# Editing an antibody against a DUF2846 protein

The surface this antibody covers is an exposed stretch of strand and the loops beside it, where open backbone groups and hydrophobic patches lie among charged side chains. It belongs to a DUF2846 domain-containing protein from Myxococcota.

Target sequence: MRLRVSFEKPGFFLNAPRLLVRLDGRTLFDGSFKEGFDVSLDVQPGRHVIETFIGPRPDFARTQRIELALTTEGGYRDVPAVEARLRYSRLTGNFERKASLSTRV

Starting antibody Fv: VH: QVQLVQSGAEVKKPGASVKVSCKASGYTFTDDLMHWVRQAPGQGLEWMGYINPGNGLTKYAQNFQDRVTMTRDTSISTAYMELSRLRSDDTAVYYCARENLREGLYAFDYWGQGTTVTVSS VL: DIVMSQSPSSLSASVGDRVTITCKSSQSENPLVTNESSYAWYQQKPGKSPKLLIYWASTRASGVPDRFSGSGSGTDFTLTISSLQPEDFATYYCQQSDDDSTFGQGTKLEIK

Co-folded model of the target and the binder:
């Protein structure tokens, strides 16, 4: 099934930290937080984990863990596509615990 | 060793204010969120809000929005919760609790010992 | 606003029993999204602060005995104690943390 993971380019930041994003341990993006990203890939149905890390390794200042349960039940059996849009909070200085999800098919 | 040490018990009259302190040690105070949770006698846990000590921004539970102020002093690694216009039903134990943002726990891994606030005429 | 409903509100059990406490979120189930990372369980003994037992729905916090386990999906979450010990006499709370944090009303576990 198809999964798209994205983070819309944020508003103005004076200094932009490093952003590292992984899906199930695989690096999807490693670059500037200020640039955003948009990556699509094929995944198996089941549980997946998106991890985000803001700041340089190994002492990342912010870590987030976002879980997805991708299933073919409920009408996604043939051609499911899921879009997970990551959202940043200036309140916490971290990504939100939930992605905005849509099933654009 | 992470520790959260709170100020001592308070006895207040209705209409007064109370300010509870929570001194953090054993971690970088500005890296994580500090939450406040209260527990009335014989009751469950009630979330009041949080402060991000790194930027001073706060989020308050709707029920407390107009009466609570959360602040911090980063020079002494201390968070504060002030509750105004006290009522008898504000009698509770008040806890500070850390949310570890570096590990993304979504949970409160360390708690203060609690501060008993009694509001009586 | 999310409501967390715990059941039972109290129970009595013997040392060595297997006990299960359930928690249900009022949040709508989405078959593509799990917010299991936002679920936690706490133990509170009388006169003490709450202690984190389980985070991310099923991960034990440091120093928590392996008789404690968490599970669940969607809006339904459970805490299981596989072999009850005398020191497990406490009140247990579930929590969902989104932007706001919401606790269940608690389950008082009494040992016979």
């Amino acid at each position: 099934m198809r999964l798209r993971v994205s983070f819309e380019k944020p508003g103005f930041f004076l200094n932009a930290p490093r952003l590292l994003v992984r899906l199930d341990g695989r690096t999807l993006f490693d670059g500037s937080f200020k640039e955003g990203f948009d990556v699509s890939l094929d995944v198996q149905p089941g549980r997946h984990v998106i991890e985000t890390f803001i700041g340089p390794r190994p002492d990342f200042a912010r870590t987030q863990r976002i879980e997805l349960a991708l299933t073919t039940e409920g009408g996604y059996r043939d051609v499911p596509a899921v879009e997970a849009r990551l959202r940043y909070s200036r309140l916490t200085g971290n990504f939100e615990r939930k992605a905005s999800l849509s099933t654009r098919v | 060793q992470v520790q959260l040490v709170q100020s001592g018990a308070e006895v207040k009259k209705p209409g007064a204010s109370v300010k509870v302190s929570c001194k953090a040690s054993g971690y970088t105070f500005t890296d994580d969120l500090m939450h406040w949770v209260r527990q009335a006698p014989g009751q469950g846990l009630e979330w009041m809000g949080y402060i991000n000590p790194g930027n001073g921004l706060t989020k308050y539970a709707q029920n407390f929005q107009d009466r609570v102020t959360m602040t911090r002093d980063t020079s002494i690694s201390t968070a504060y919760m002030e509750l105004s216009r006290l009522r008898s039903d504000d009698t509770a134990v008040y806890y500070c609790a850390r949310e570890n943002l570096r590990e993304g726990l979504y949970a409160f891994d360390y708690w203060g010992q609690g501060t008993t606030v009694t509001v009586s005429s | 606003d999310i409501v967390m409903s715990q059941s039972p509100s109290s129970l009595s059990a013997s040392v060595g029993d297997r006990v299960t406490i359930t928690c249900k979120s009022s949040q709508s189930e989405n078959p593509l999204v799990t917010n299991e990372s936002s679920y936690a369980w706490y133990q509170q003994k009388p006169g003490k602060s709450p202690k984190l037992l389980i985070y991310w729905a099923s991960t034990r916090a440091s120093g928590v005995p392996d008789r404690f386990s968490g599970s669940g999906s969607g809006t339904d979450f459970t805490l299981t104690i596989s072999s009850l010990q005398p020191e497990d006499f406490a009140t247990y709370y579930c929590q969902q943390s989104d932007d706001d944090s919401t606790f269940g009303q608690g389950t008082k576990l009494e040992i016979k």

All structures and changes in binding described here are computational predictions, and none has been checked by measurement.

Antibody residues carry H: for the heavy chain or L: for the light chain, and target residues have no prefix. Numbering is sequential along each chain. Each mutant is built on and compared with the parent, meaning the best design so far.

## 1. What does H:L101->K do in CDR-H3?

This edit is predicted to weaken binding greatly. The leucine rests against R62 while its backbone pairs with T63. Lysine would bring a positive charge up to that arginine, a plausible reason why the mutant cannot be docked reliably. The leucine stays.

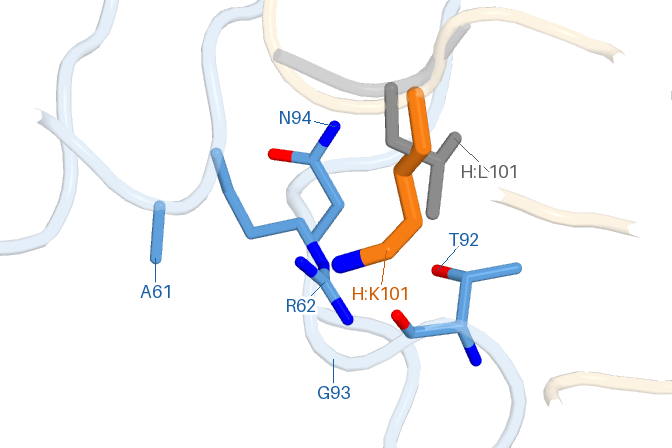
H:L101->K overlaid on the parent's pose near R62 and T92, with the old side chain gray, the new one orange and target residues blue. Here and below, any dashes link polar atoms that lie close in one sampled model; the text counts only contacts that most of the models share.

## 2. How does CDR-L1 respond to L:L32->W?

Tryptophan here is predicted to be damaging and is not kept. The leucine makes a backbone hydrogen bond with A69, whereas the mutant has no dependable placement on the target, so its contacts cannot explain the result.

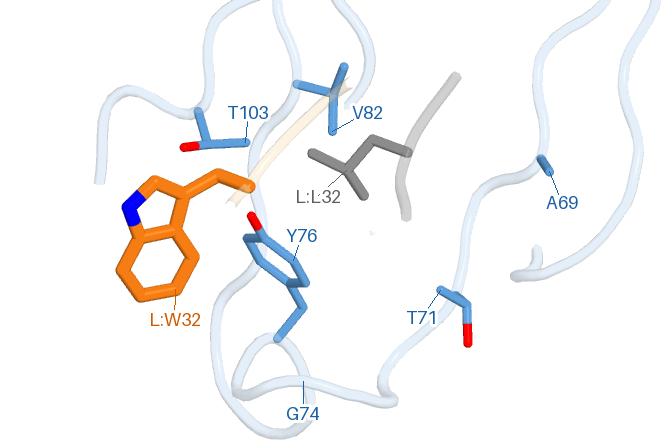
L:L32->W overlaid on the parent's pose near A69, T71 and Y76.

## 3. What happens with H:Y50->V in CDR-H2?

The edit is predicted to strengthen binding greatly, and this mutant becomes the parent. Tyrosine only grazes L91 and T92, and valine only grazes L91, but the antibody changes position. H:L57 now meets R90, H:L101 moves from R62 to T92, and L:Q27 hydrogen-bonds to K98. The H:D31 bond to R62 and the H:E99 salt bridge to R97 are lost. Removing the ring may allow a better overall seating.

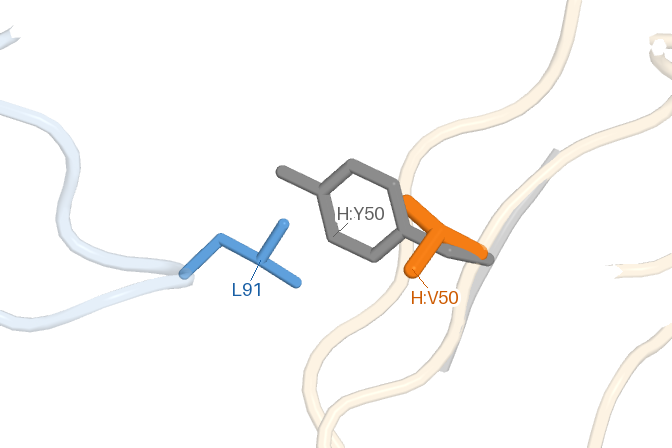
H:Y50->V beside L91, with the old antibody overlaid on the new pose.

## 4. What comes of pairing L:L32->I with L:E36->W?

Together they are predicted to weaken binding, and both are dropped. Isoleucine keeps the backbone bond, which in this parent goes to T71, and adds packing against Y76 and P80. Tryptophan removes a negative charge beside E67 and reaches R47. These apparent gains leave the outcome unexplained.

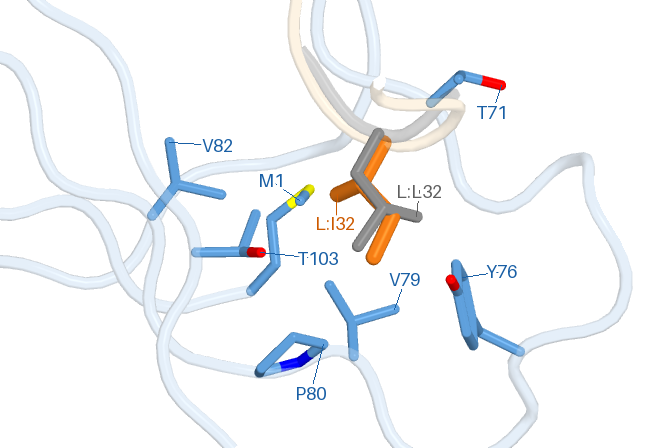
L:L32->I among T71, Y76, P80 and T103.

## 5. How do L:N30->L and L:E36->D fare?

This pair is predicted to be damaging, so the parent stands. Leucine gives up the asparagine's faint touch on T103. Aspartate keeps the like charge near E67 while losing the glutamate's packing and backbone bond there. The antibody also shifts, parting L:L32 from T71 and T103 and L:V33 from L70, which suggests a loosened CDR-L1.

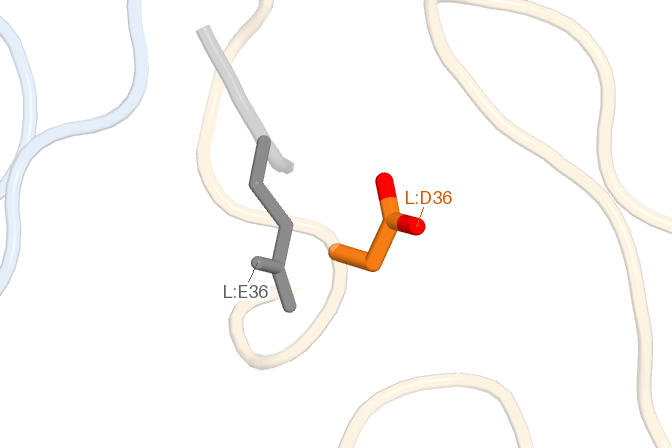
L:E36->D, with the old antibody overlaid on the new pose and no target residue near enough to draw.

## 6. What about L:L32->G with L:E36->L?

The combination is predicted to be advantageous and gives the next parent. Glycine loses the packing against T103 but preserves the backbone bond to T71. Leucine keeps the backbone bond to E67, removes the like charge and lies against R47, E67, L68 and A69. Nearby, L:N30 gains contact with L101. Relief of repulsion may contribute, although the earlier tryptophan also removes that charge, and neither edit is tested alone.

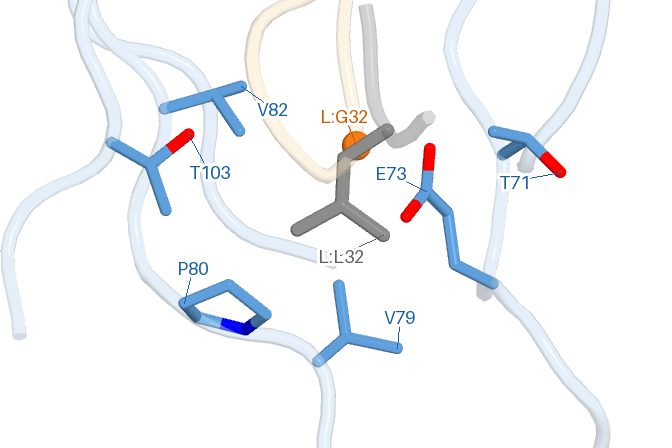
L:L32->G near T71, E73 and T103.

## 7. Where do L:V33->W, L:N35->L, L:L36->Y and L:D99->H lead?

They are predicted to weaken binding sharply and are discarded. In the parent, L:V33 nestles among L68, L70, V82 and L101, L:N35 bonds to the A99 backbone, L:L36 lies along E67, and L:D99 bonds to the R97 backbone. No trustworthy complex emerges for the mutant. Crowding by tryptophan and lost hydrogen bonds are both possible causes.

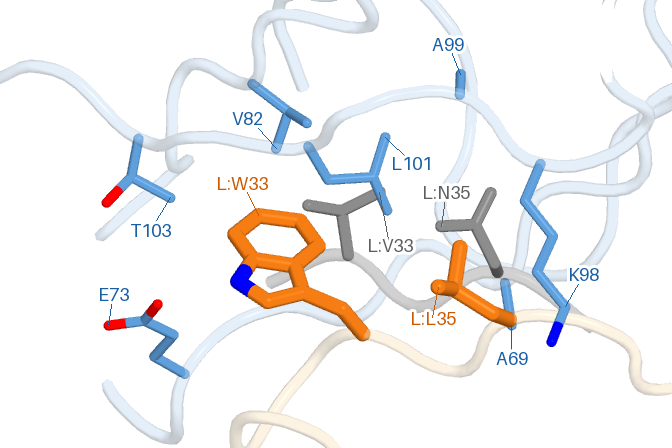
L:V33->W and L:N35->L near V82, K98, A99 and L101.

## 8. What does L:S38->T do by itself?

This edit is predicted to be severely damaging, so the parent keeps serine. Serine just brushes R97, while threonine presses against R97 and K98. Some contacts form elsewhere, but H:L33 loses L91, and H:N55 and H:L57 lose R90. The added methyl group may buy local packing at the expense of the heavy chain's fit.

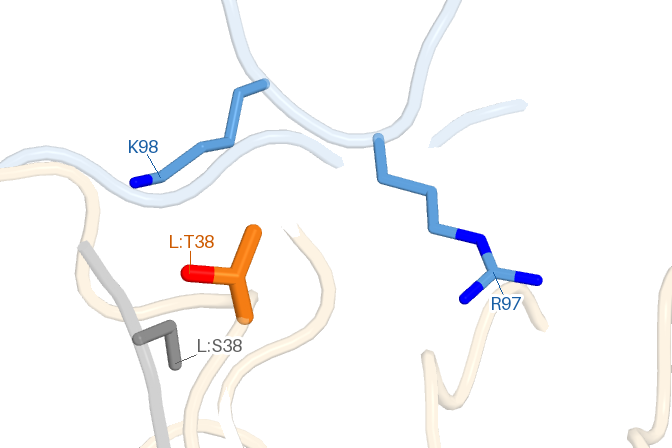
L:S38->T beside R97 and K98, with the old antibody overlaid on the new pose.

## 9. How do H:Y106->N, L:T34->V, L:N35->Q and L:S38->T act together?

The set is predicted to strengthen binding, and all four edits pass into the new parent. Asparagine retains the tyrosine's bond to Q64 and contact with R97, and valine retains the backbone pairing with A69. The longer glutamine still bonds to the A99 backbone and adds packing against L68 and A99.

Threonine again meets R97 and K98, but here H:N55 holds its bond to R90, and H:D31 regains R62. The effect of L:T38 appears to depend on the residues around it.

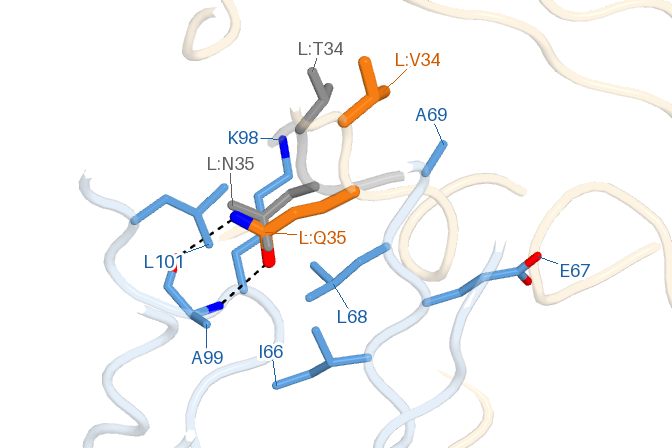
L:N35->Q and L:T34->V near L68, A69, A99 and L101.

## 10. What follows from H:T30->I, H:T58->S, H:K59->V and L:L36->I?

Binding is predicted to weaken, and none is retained. H:I30 loses a glancing contact with R62, H:S58 still skims L91, H:V59 settles against L91, and L:I36 keeps the leucine's partners, R47 and E67. The cost may lie elsewhere, since packing is lost between H:N52 and L91, L:S37 and R65, and L:T38 and K98.

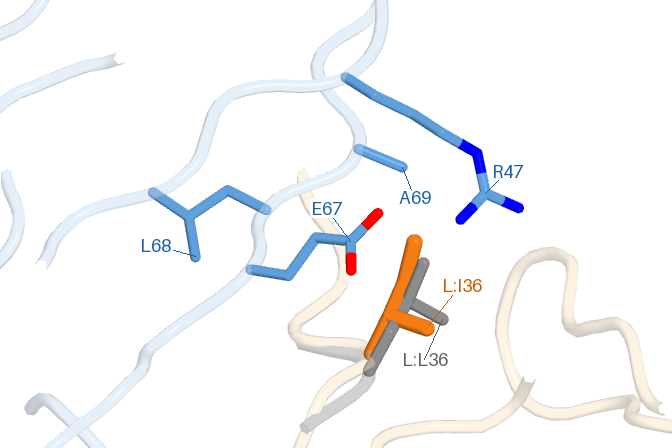
L:L36->I beside R47, E67, L68 and A69.

## 11. What if H:N106->Y and L:Q35->N restore two starting residues?

The double reversal is predicted to be highly damaging and is rejected. In the parent, H:N106 bonds to Q64 and L:Q35 spans L68, K98, A99 and L101; the mutant finds no reliable arrangement. Like mutant 8, it combines L:T38 with H:Y106 and L:N35, suggesting that threonine needs at least one of those two replaced.

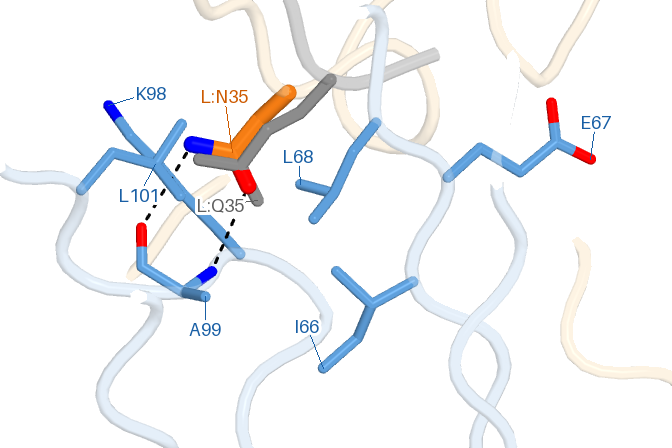
L:Q35->N near L68, K98, A99 and L101.

## 12. What is the effect of H:N106->Q with L:S37->T?

These edits are predicted to weaken binding, leaving the parent unchanged. Glutamine keeps Q64 and R97 and adds a bond to the R65 backbone. Threonine, however, has no lasting contact where serine bonds to the backbones of R65 and E67. Its branch may hinder the hydroxyl's approach, though the pair does not isolate that effect.

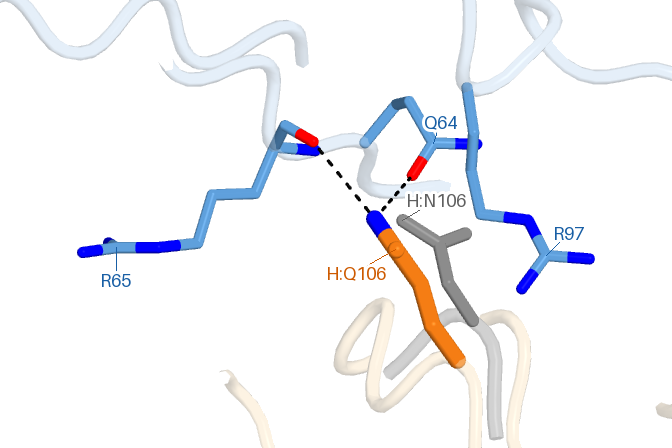
H:N106->Q beside Q64, R65 and R97.

## 13. How do H:N106->Y, L:P31->G, L:V34->I and L:Q35->N play out?

A large loss of binding is predicted, and the set is dropped. The parent's L:P31 touches G74 and its L:V34 pairs with A69, but the mutant's placement is too uncertain to read. It repeats both reversals of mutant 11, which could account for the result without the other edits.

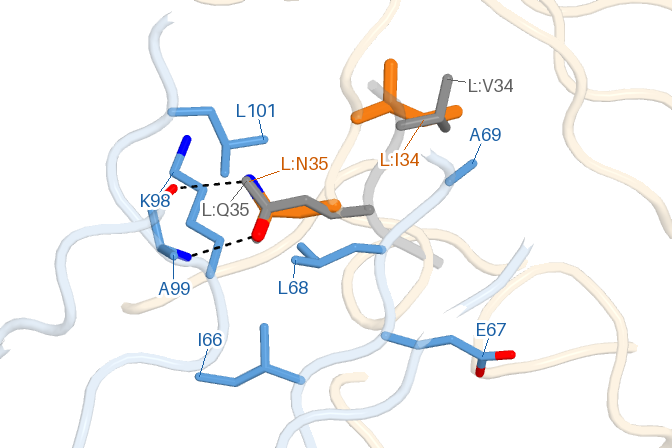
L:Q35->N and L:V34->I near L68, A69, A99 and L101.

## 14. What do H:D31->W, L:V33->L, L:W56->Q and L:Q96->D change?

The group is predicted to be damaging and is not carried forward. H:W31 keeps the backbone bond to R62, L:Q56 still meets R65, and L:D96 remains at the fringe of K98. Leucine at L:33 holds V82 and L101 but loses L68 and L70, hinting that valine's shape suits this patch better. L:N30 also lets go of L101, and L:P31 of G74.

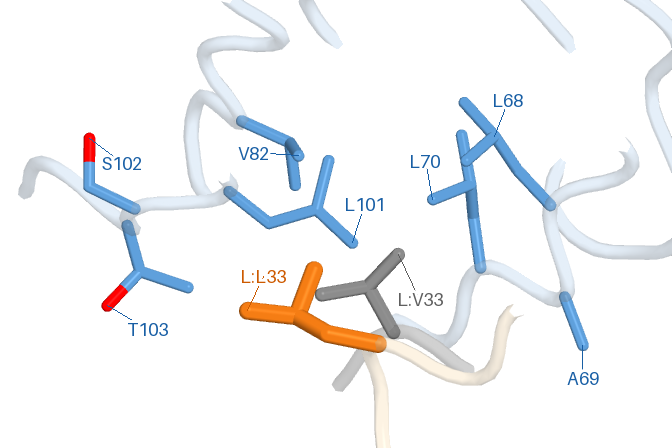
L:V33->L among L68, L70, V82 and L101.

## 15. What results from H:R102->D, L:Q27->Y, L:V34->D and L:Q96->W?

This mutant is predicted to bind far more weakly, so the parent remains. Both aspartates preserve their backbone bonds, to T63 and A69, and tryptophan gains packing against K98. Tyrosine forfeits the glutamine's hydrogen bond to K98. That loss, or the cost of stripping water from the new carboxylates, may matter, but the contacts hardly explain so large a change.

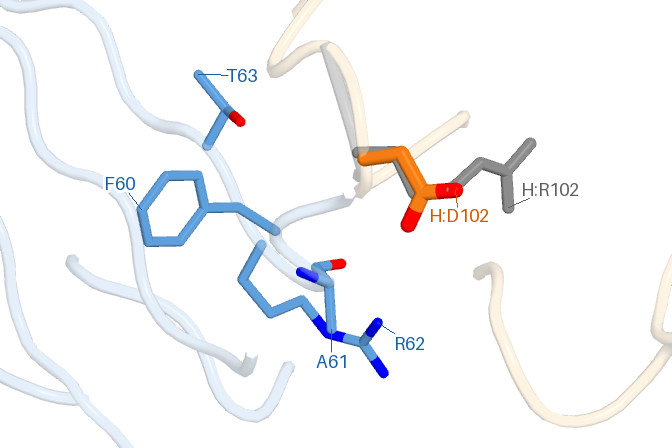
H:R102->D beside F60, A61, R62 and T63.

## 16. How does the interface take L:S37->Y?

Tyrosine is predicted to weaken binding, and serine stays. The ring lies against K98, giving up serine's bonds to the R65 and E67 backbones, and the H:E99 salt bridge to R97 also goes. Both residues have a hydroxyl, but tyrosine probably holds it too far out to serve the strand.

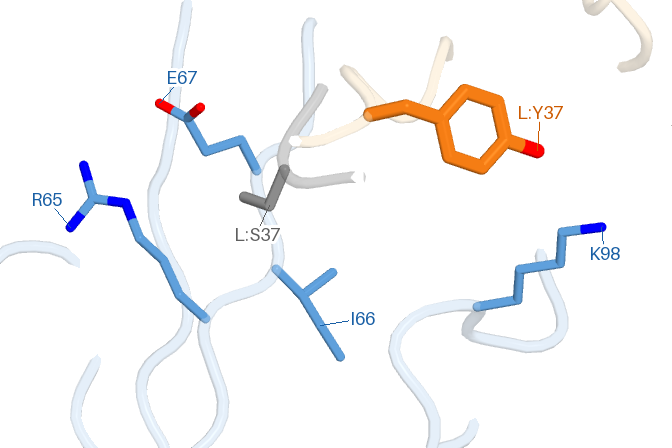
L:S37->Y near R65, E67 and K98.

## 17. What difference does L:G32->F make?

Phenylalanine is predicted to be tolerated, with binding about unchanged, and the parent keeps glycine. The backbone bond to T71 persists and the ring adds contact with Y76 and T103, while L:N30 loses L101 and L:P31 loses G74. The gains and losses seem to cancel.

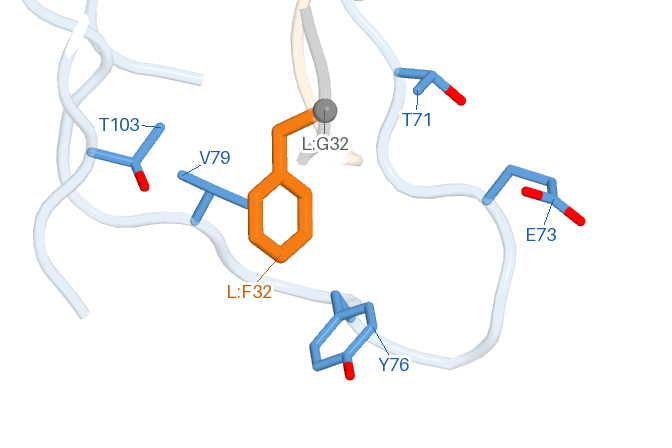
L:G32->F near T71, Y76 and T103.

## 18. How do H:L57->F, H:E103->L, L:Q35->R and L:T38->Y fare?

They are predicted to be very damaging and are set aside. The parent places H:L57 on L91, H:E103 loosely by T63, and both L:Q35 and L:T38 against K98. The mutant yields no credible complex. Arginine near K98 could be repelled and the rings could crowd the interface, but these effects cannot be separated.

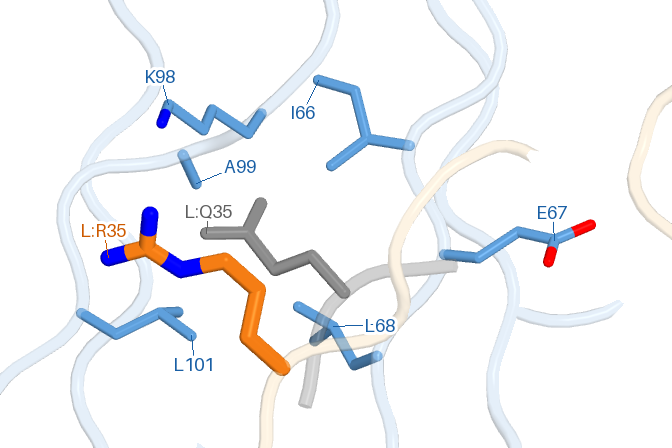
L:Q35->R near L68, K98, A99 and L101.

## What this target wants from a binder

The best design is mutant 9, which is predicted to bind far more strongly than the start. It carries H:Y50->V, H:Y106->N, L:L32->G, L:T34->V, L:N35->Q, L:E36->L and L:S38->T.

Final sequence: VH: QVQLVQSGAEVKKPGASVKVSCKASGYTFTDDLMHWVRQAPGQGLEWMGVINPGNGLTKYAQNFQDRVTMTRDTSISTAYMELSRLRSDDTAVYYCARENLREGLNAFDYWGQGTTVTVSS VL: DIVMSQSPSSLSASVGDRVTITCKSSQSENPGVVQLSTYAWYQQKPGKSPKLLIYWASTRASGVPDRFSGSGSGTDFTLTISSLQPEDFATYYCQQSDDDSTFGQGTKLEIK

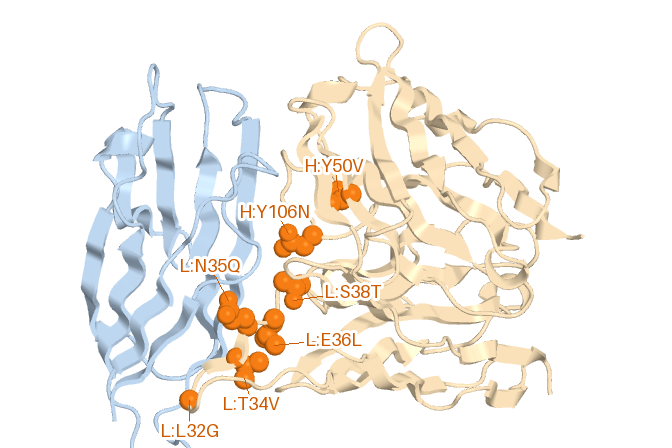
The whole final complex, with the target pale blue, the antibody pale orange and side chains that differ from the start as orange spheres.

The predictions favor backbone pairing along the exposed strand and just beyond it: H:L101 and H:G104 with T63, L:L36 with E67, L:V34 with A69, and L:G32 with T71. Position L:32 accepts glycine or phenylalanine in this setting.

In CDR-L1, they favor a compact valine at L:33 for the hydrophobic patch, an uncharged leucine at L:36 beside E67, and a small serine at L:37 to bond to the strand. Threonine at L:38 is favored only in the set that includes L:Q35 and H:N106.

In the heavy chain, the clearest predicted gain comes from valine in place of tyrosine at H:50. H:N52 and H:N55 bond to the backbone of the loop around L91, leucines at H:33, H:57 and H:101 pack against it, and H:E99 pairs with R97.

The predictions argue against lysine at H:101, tyrosine at L:37 and L:T38 on its own. More tentatively, they disfavor an acid beside E67 and larger residues at L:33. Extra local contact is a poor guide here, because it often comes with losses elsewhere in the interface.